# Shaping a minibinder against the cupin protein WbuC

We start with a helical minibinder of 82 residues that lays its first and fourth helices, and the tail that follows them, against a WbuC cupin fold metalloprotein from Pseudomonadota. Every structure and every effect on binding here is computed, not measured.

Target: MRVIEASELAELSARAAQLPRRRLNLNLHGEPADPVQRMVIAFEPDTYIRAHRHPAQFETFILLQGRCSLLTFAEDGAVERRIELADDATRVVEIPAGTWHSLVSGAPGTQVVEVKPGPYQPTTEADFAAWAPPEGHAAAAACRDWIRGCRIGERFNFQG

Starting binder: MSLLEKMRERYRMVIELAEAAEMSEEELREVLEEVVEEHGLDPAYAEKVLEGEEGITEPDEEADRFRRLVGNKLQQEVLNDL

Structure prediction before any mutation:
């Protein structure tokens, strides 16, 4: 039996906020090869999550604390859905395998639980959205800010 | 799967994760040594990963624990899009 105390979750967010990527996972599964992946993801308002897909894996997101937006995109990069996760709104969302998506935090210390089939599969370049700048690119902050404010049908203009 | 094939597979996931993260051998060594130090493990486990399996050994729970800890450290701290 594994019990995650409130202090451990607080430390996860504190550590995430001190990392260059502004995010950190706490794996509940024993290893990356585990057939059921389950983790707590801590991320900050300035965290950039490059739009991507998992061709063979669905993902369930459950808001633990804070608030965030889940966005889905068409193949051409147009925003299809925008789901706001918050205590007084939607708390749980599941996306099918192959869905182009990103998330953006709306509050410091935001945490979600993610569940998906395993084993862990690193995302390859083909499964990152071509219109989304790579992590660390000069345009990444602009893309994150666009993801925060974008509306259905809009596209991000990234030229490389 | 034979015992020998299982032992060679034991570290394959760690190597695949390190390759996906585009880690140098030096960067991977640093992660392995951190896990050894953080958990009070035998330093020889880090060397086994870097050199690959050199032989057949009996099942070893501590070596399996080391492999799991390294795999999770790479997934949690180095790789993204989880």
């Amino acid at each position: 039996m594994r019990v995650i105390e409130a202090s451990e979750l607080a430390e996860l967010s504190a550590r995430a906020a001190q990392l260059p990527r502004r995010r950190l996972n706490l794996n509940l599964h024993g290893e990356p090869a585990d057939p059921v992946q389950r983790m707590v993801i801590a991320f900050e308002p300035d965290t950039y999550i490059r739009a991507h897909r998992h061709p063979a894996q669905f993902e369930t997101f459950i808001l633990l604390q804070g608030r965030c937006s889940l966005l889905t995109f068409a193949e051409d990069g147009a925003v299809e859905r925008r789901i706001e996760l918050a205590d007084d709104a939607t708390r749980v969302v599941e996306i099918p395998a192959g869905t182009w998506h990103s998330l953006v935090s709306g509050a410091p210390g935001t945490q979600v639980v993610e569940v998906k089939p395993g084993p862990y599969q690193p995302t390859t370049e083909a499964d990152f959205a071509a219109w989304a700048p790579p992590e660390g690119h000069a345009a990444a902050a602009a893309c994150r800010d666009w993801i925060r404010g974008c509306r259905i049908g809009e596209r991000f203009n990234f030229q490389g | 799967m034979s015992l020998l094939e299982k032992m060679r597979e034991r570290y394959r996931m760690v190597i695949e994760l390190a390759e996906a993260a585009e880690m140098s051998e030096e960067e991977l060594r640093e992660v392995l040594e951190e896990v050894v130090e953080e958990h009070g493990l035998d330093p020889a486990y880090a060397e086994k990963v870097l050199e690959g399996e050199e032989g057949i050994t009996e099942p070893d729970e501590e070596a399996d624990r080391f492999r799991r800890l390294v795999g999770n450290k790479l997934q949690q701290e180095v790789l993204n899009d989880l």

The binder's first helix rests on target Pro32, Ala33, Tyr120 and Pro122. Its fourth helix makes hydrogen bonds around target Asn27 and His29, and its tail reaches target Arg23. This design is our first baseline, and a mutant replaces the baseline only by ranking higher.

## Q75R and L79A

Binder Gln75, in the fourth helix, hydrogen-bonds to target Asn27, His29 and Gln37. Both it and Leu79 in the tail lean on target Tyr120.

The mutant ranks far lower, and it cannot be placed reliably on the target. Arginine may not fit the polar site, and alanine may leave the tyrosine uncovered, but we cannot separate the two.

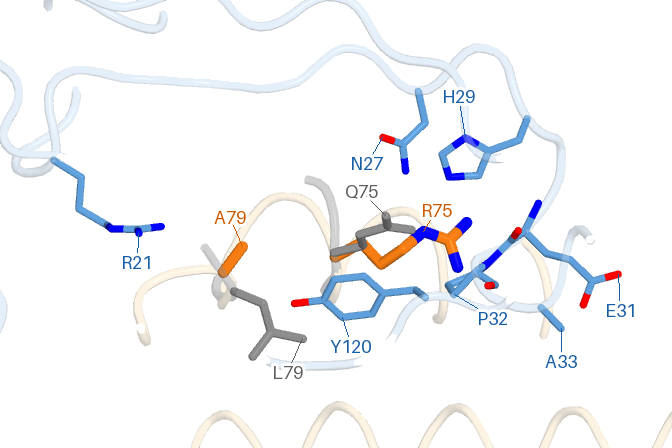
Q75R and L79A laid onto the baseline's pose near target Asn27, His29 and Tyr120, with old side chains gray, new ones orange and target residues blue. Dashes in these pictures mark polar contacts in a single prediction; a bond that most other predictions lack is treated as absent in the text.

## A20I, Q75E and L82M

Alongside Gln75, we change binder Ala20, which sits against target Pro122, and the terminal Leu82, which only grazes target Ile41 and its surroundings.

This one comes out behind in the prediction. Ile20 and Glu75 keep the old contacts, and Met82 settles among target Ile41, Phe43, Ile49 and Leu103. However, binder Asn72 loses its bond to the target Gly30 backbone, and a charge at position 75 may be costly to bury.

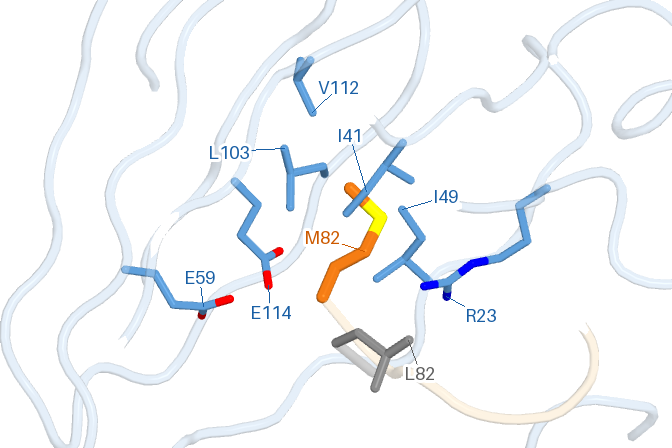
L82M among target Ile41, Ile49 and Leu103.

## N72D and D81L

Binder Asn72, in the fourth helix, bonds to target Asn27 and the backbone of His29 and Gly30. In the tail, Asp81 forms a salt bridge with target Arg23.

The result is a much poorer predicted binder, with no dependable pose. Aspartate lacks asparagine's hydrogen-bond donor, and leucine cannot pair with arginine; either could be responsible.

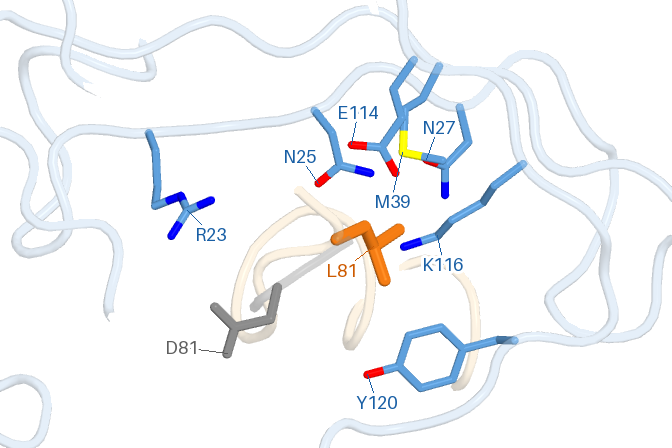
D81L with target Arg23, Asn25 and Met39.

## A20L and L79P

We return to binder Ala20 and Leu79, which lie against target Pro122 and Tyr120 respectively.

The mutant ranks lower. Leu20 still meets Pro122, while Pro79 trades packing on Tyr120 for a backbone hydrogen bond. The fourth helix loses contacts with target Asn25, Gly30 and Glu31, perhaps because the rigid proline shifts the chain before it.

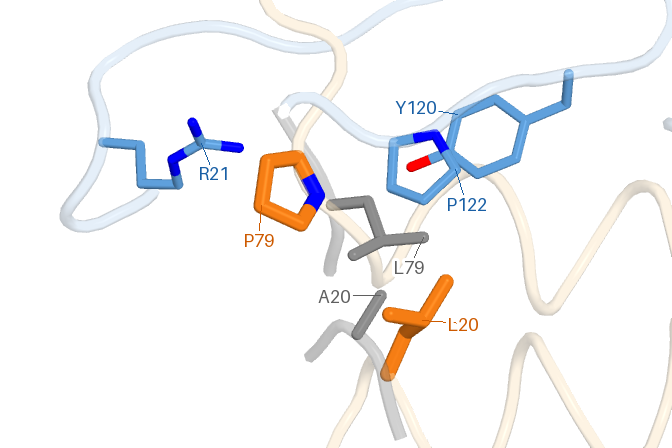
L79P and A20L beside target Arg21, Tyr120 and Pro122.

## G71Q and L79T

Binder Gly71, in the fourth helix, scarcely reaches target Pro32, and Leu79 covers target Tyr120.

In the prediction, the pair falls behind. Gln71 now rests on Pro32 and Thr79 hydrogen-bonds to Tyr120, but the first helix gives up contacts with target Pro32, Ala33 and Pro122. The local gains seem to come at that helix's expense.

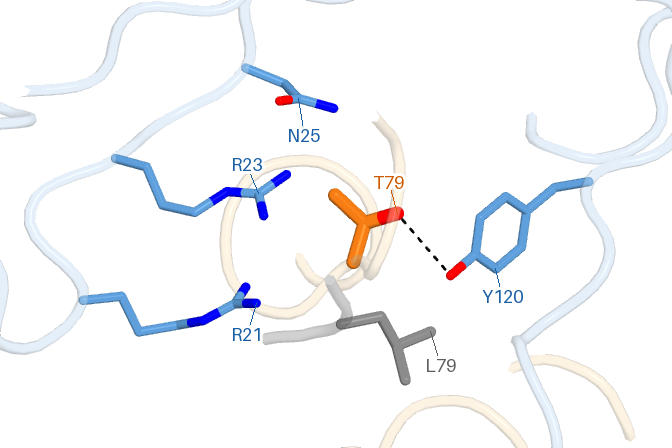
L79T near target Arg21 and Tyr120.

## Q75E and Q76E

Two neighbouring binder glutamines become acids. Gln75 holds its polar site, while Gln76 lies along target Asn25 and Asn27 and bonds to the latter's backbone.

We get a poorer predicted binder. Glu76 preserves its contacts, but Glu75 loses target Asn27, and binder Asn72 loosens its hold on target Asn27 and His29. That points tentatively to position 75.

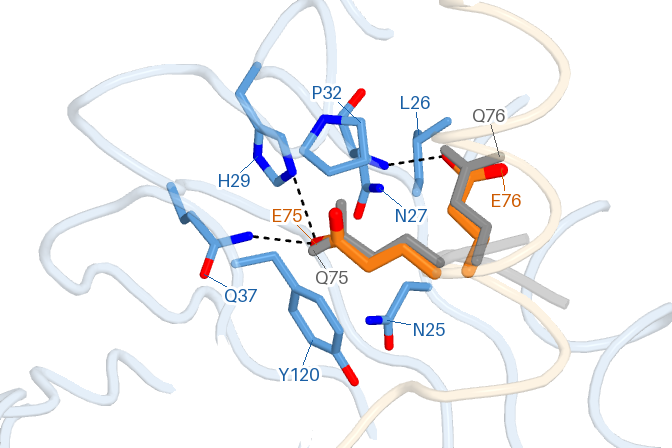
Q75E and Q76E facing target Asn25, Asn27, His29 and Gln37.

## E16K and Q76E

Binder Glu16, in the first helix, has no lasting contact with the target. Gln76, as we saw, lies along target Asn25 and Asn27.

This mutant ranks higher, and both mutations enter the baseline. Glu76 adds a backbone-to-backbone hydrogen bond with Asn25, and Lys16 brushes target Tyr120, Gln121 and Pro122. Closer pairing with the target strand may help, as may the charge reversal; neither is tested alone.

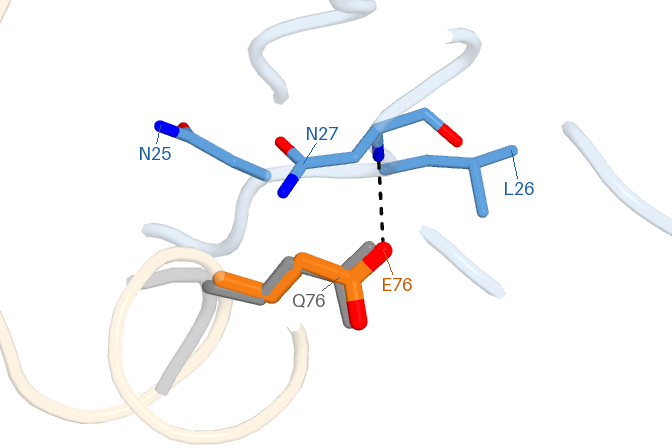
Q76E along target Asn25, Leu26 and Asn27.

## R10I and K16D

In this baseline, Arg10 of the binder's first helix forms a salt bridge with target Glu31, and Lys16 skims the loop around target Pro122.

The mutant comes out behind in the prediction. Neither new residue keeps a steady contact, so the first helix probably benefits from at least one of those long, positive side chains.

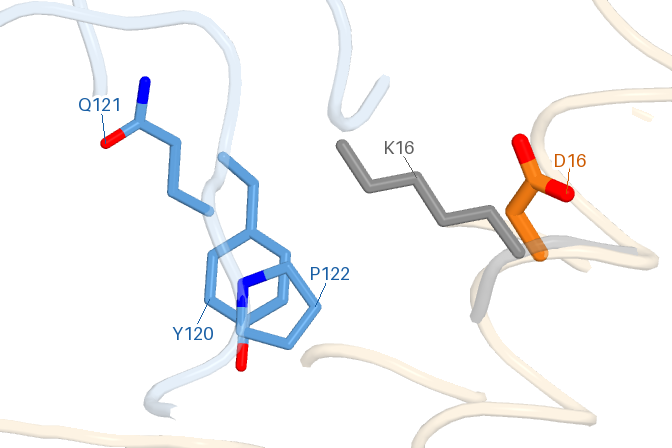
K16D near target Tyr120, Gln121 and Pro122.

## R68K, E76D and D81Y

On the binder's fourth helix, Arg68 touches target Glu31 and Glu76 pairs with target Asn25. Binder Asp81 now hydrogen-bonds to target Tyr120 and Thr123.

Together, these rank lower. Lys68 gains a salt bridge to Glu31, but Asp76 retains only a bond to target Asn27, and Tyr81 finds no stable partner. Binder Gln75 also lets go of Asn27. Aspartate may be too short to lie along the strand, and tyrosine too bulky for its place in the tail.

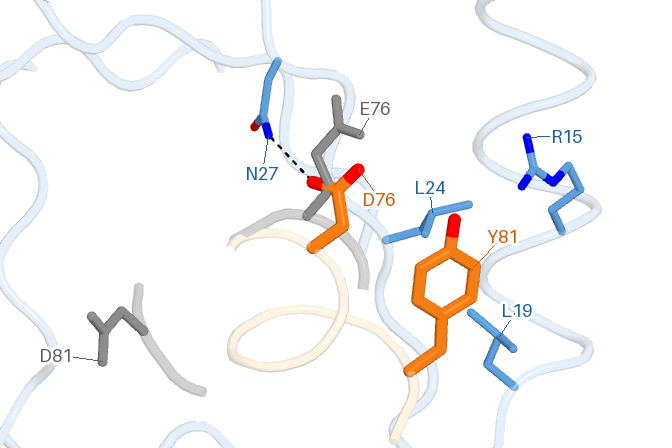
D81Y and E76D, with the old binder laid onto the new pose, near target Arg15, Leu24 and Asn27.

## N80D, D81N and L82F

Here the binder's last three residues change. Asn80 bonds to target Arg21 and Arg23, Asp81 bonds to target Tyr120 and Thr123, and Leu82 touches target Ile41 and Ile49.

This is a better predicted binder, and we carry all three mutations forward. Asp80 forms salt bridges with both arginines, despite sitting near target Glu135. Asn81 turns to target Asn25 and Met39, while Phe82 nestles among target Arg23, Ile41, Phe43, Ile49 and Leu103. Matched charges and a fuller hydrophobic pocket are both plausible contributors.

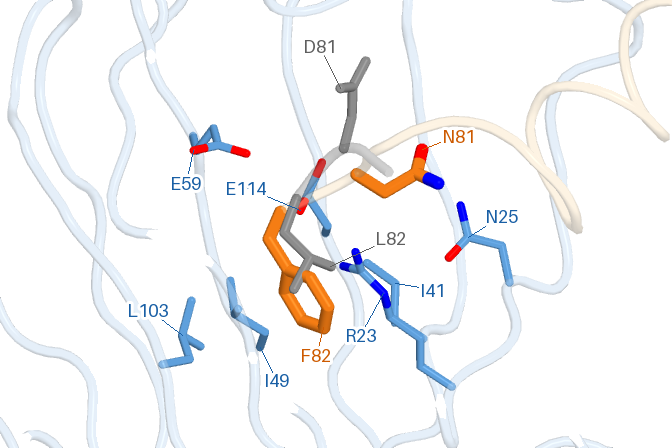
L82F and D81N with target Arg23, Asn25, Ile41, Ile49 and Leu103.

## E76Q, E77L and V78L

At the end of the binder's fourth helix, Glu76 pairs with target Asn25, Glu77 forms a salt bridge with target Arg15, and the Val78 backbone bonds to target Arg21.

The prediction puts this mutant far behind. Leu78 reaches target Tyr120, but the salt bridge and the backbone pairing disappear, and binder Asn72 and Gln75 lose contacts with target Asn27. Removing the acids may unseat the helix, though the larger residue at 78 could contribute too.

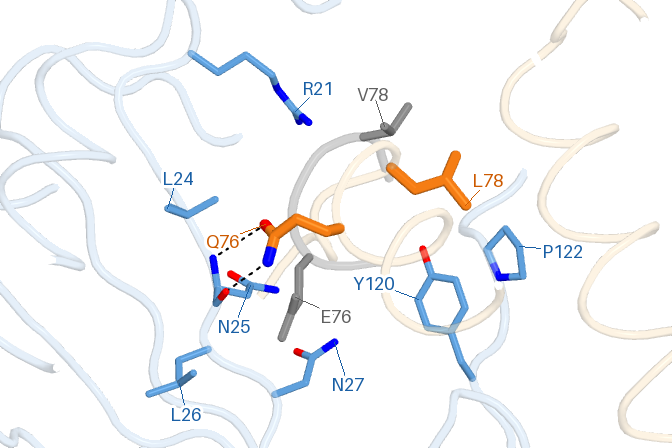
E76Q and V78L near target Arg21, Asn25 and Tyr120.

## Y11V and V78F

Binder Tyr11, in the first helix, makes no steady target contact, and Val78 meets target Arg21 through its backbone.

The mutant comes out ahead in the prediction and becomes the baseline. Val11 stays off the target, Phe78 only grazes Arg21, and the backbone of binder Glu77 picks up a bond to that arginine. These small shifts do not clearly explain the gain.

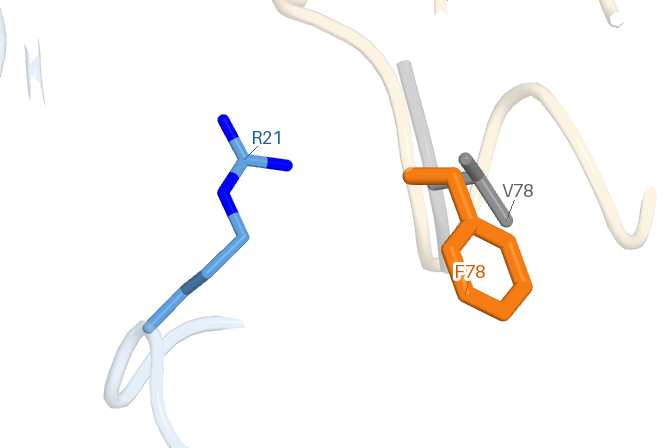
V78F beside target Arg21.

## L79M and D80G

In the binder's tail, Leu79 lies against target Tyr120, and Asp80 pairs with target Arg21 and Arg23.

This combination ranks lower. Met79 keeps Tyr120 and extends to target Pro122, but Gly80 offers only a backbone bond to Arg23. The lost salt bridges, perhaps along with a floppier tail, are the likely cost.

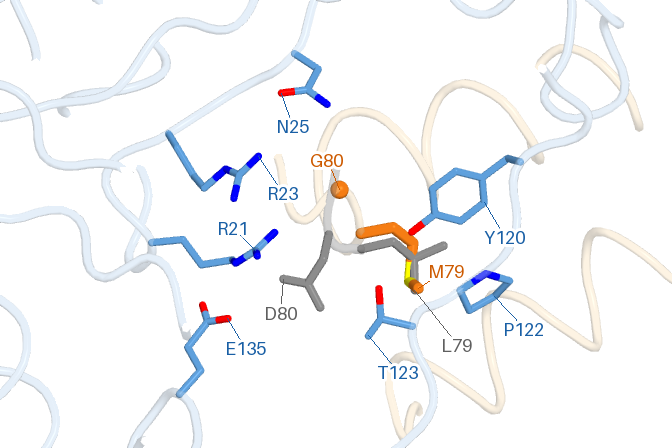
D80G and L79M with target Arg21, Arg23, Tyr120 and Pro122.

## R68H, E77K and F82Y

Binder Arg68 rests on target Glu31, Glu77 touches target Arg21 and Leu24, and Phe82 occupies the hydrophobic pocket.

A poorer predicted binder results. His68 hydrogen-bonds to Glu31, and Lys77 lies against target Leu19 and Leu24. Tyr82 gains hydrogen bonds, including to target Arg23, but loses target Phe43. The hydroxyl may suit the pocket poorly, or the lysine may be repelled by nearby target arginines.

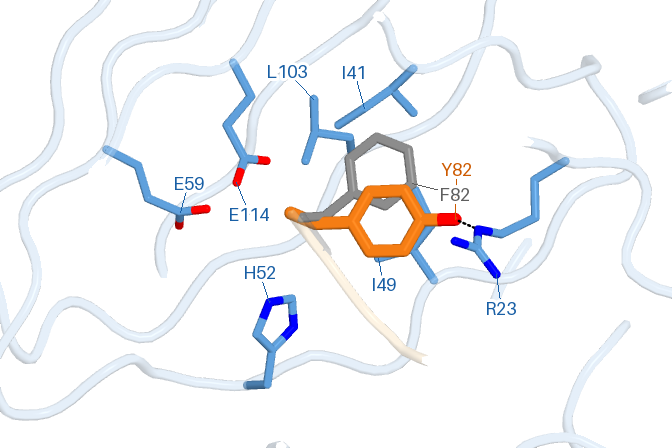
F82Y among target Arg23, Ile41, Ile49 and Leu103.

## E22G, E51A and E54K

Binder Glu22 and Glu54 sit in loops, and Glu51 in the third helix. None has a steady partner on the target.

The mutant ranks about level with the baseline, which we keep. The replacements also stay clear of the target, which probably explains why they matter so little.

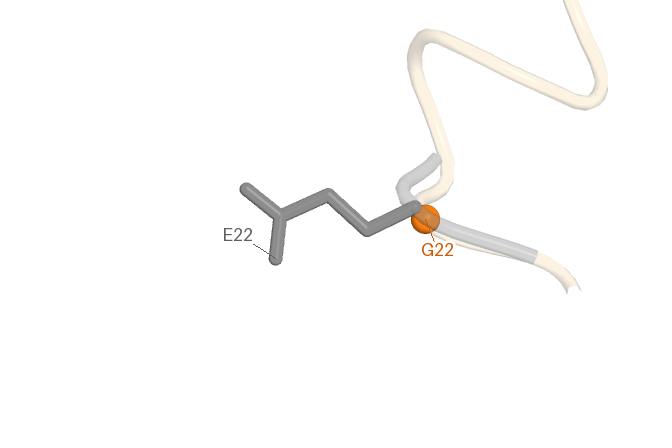
E22G, with no target residue close enough to draw.

## What the predictions favor

The best design carries Y11V, E16K, Q76E, V78F, N80D, D81N and L82F. It ranks far higher than the start, and its interface is predicted with confidence.

Final binder: MSLLEKMRERVRMVIKLAEAAEMSEEELREVLEEVVEEHGLDPAYAEKVLEGEEGITEPDEEADRFRRLVGNKLQEEFLDNF

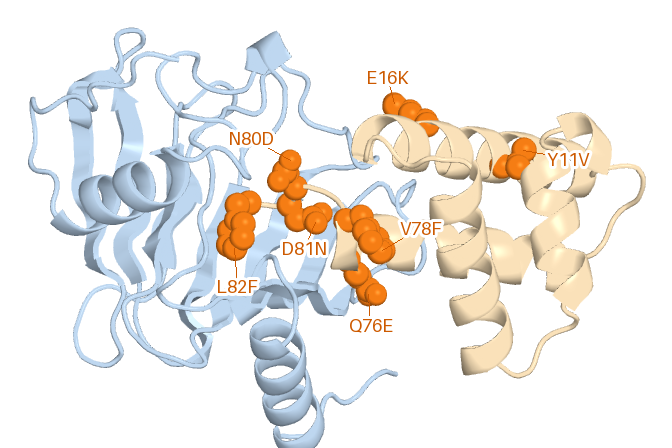
The whole final complex, with the target pale blue, the binder pale orange and side chains that differ from the start as orange spheres.

Our mutations came in groups, so the lessons for single positions are inferences. On the binder's fourth helix, the predictions favor neutral amides at 72 and 75 for the polar site around target Asn27, followed by glutamates at 76 and 77 along target Leu24 and Asn25. In the tail, they favor leucine at 79 on target Tyr120, an acid at 80 for target Arg21 and Arg23, a small polar residue at 81, and phenylalanine at 82 in the hydrophobic pocket. On the first helix, they favor positive side chains at 10 and 16, with Met13, Leu17 and Ala20 covering target Pro32 and Pro122.

The changes to avoid, as modelled, are charges at 72 or 75, a shorter side chain at 76, loss of the acids at 77 or 80, bulk at 81, and new contacts that come at the expense of those already seating the helices.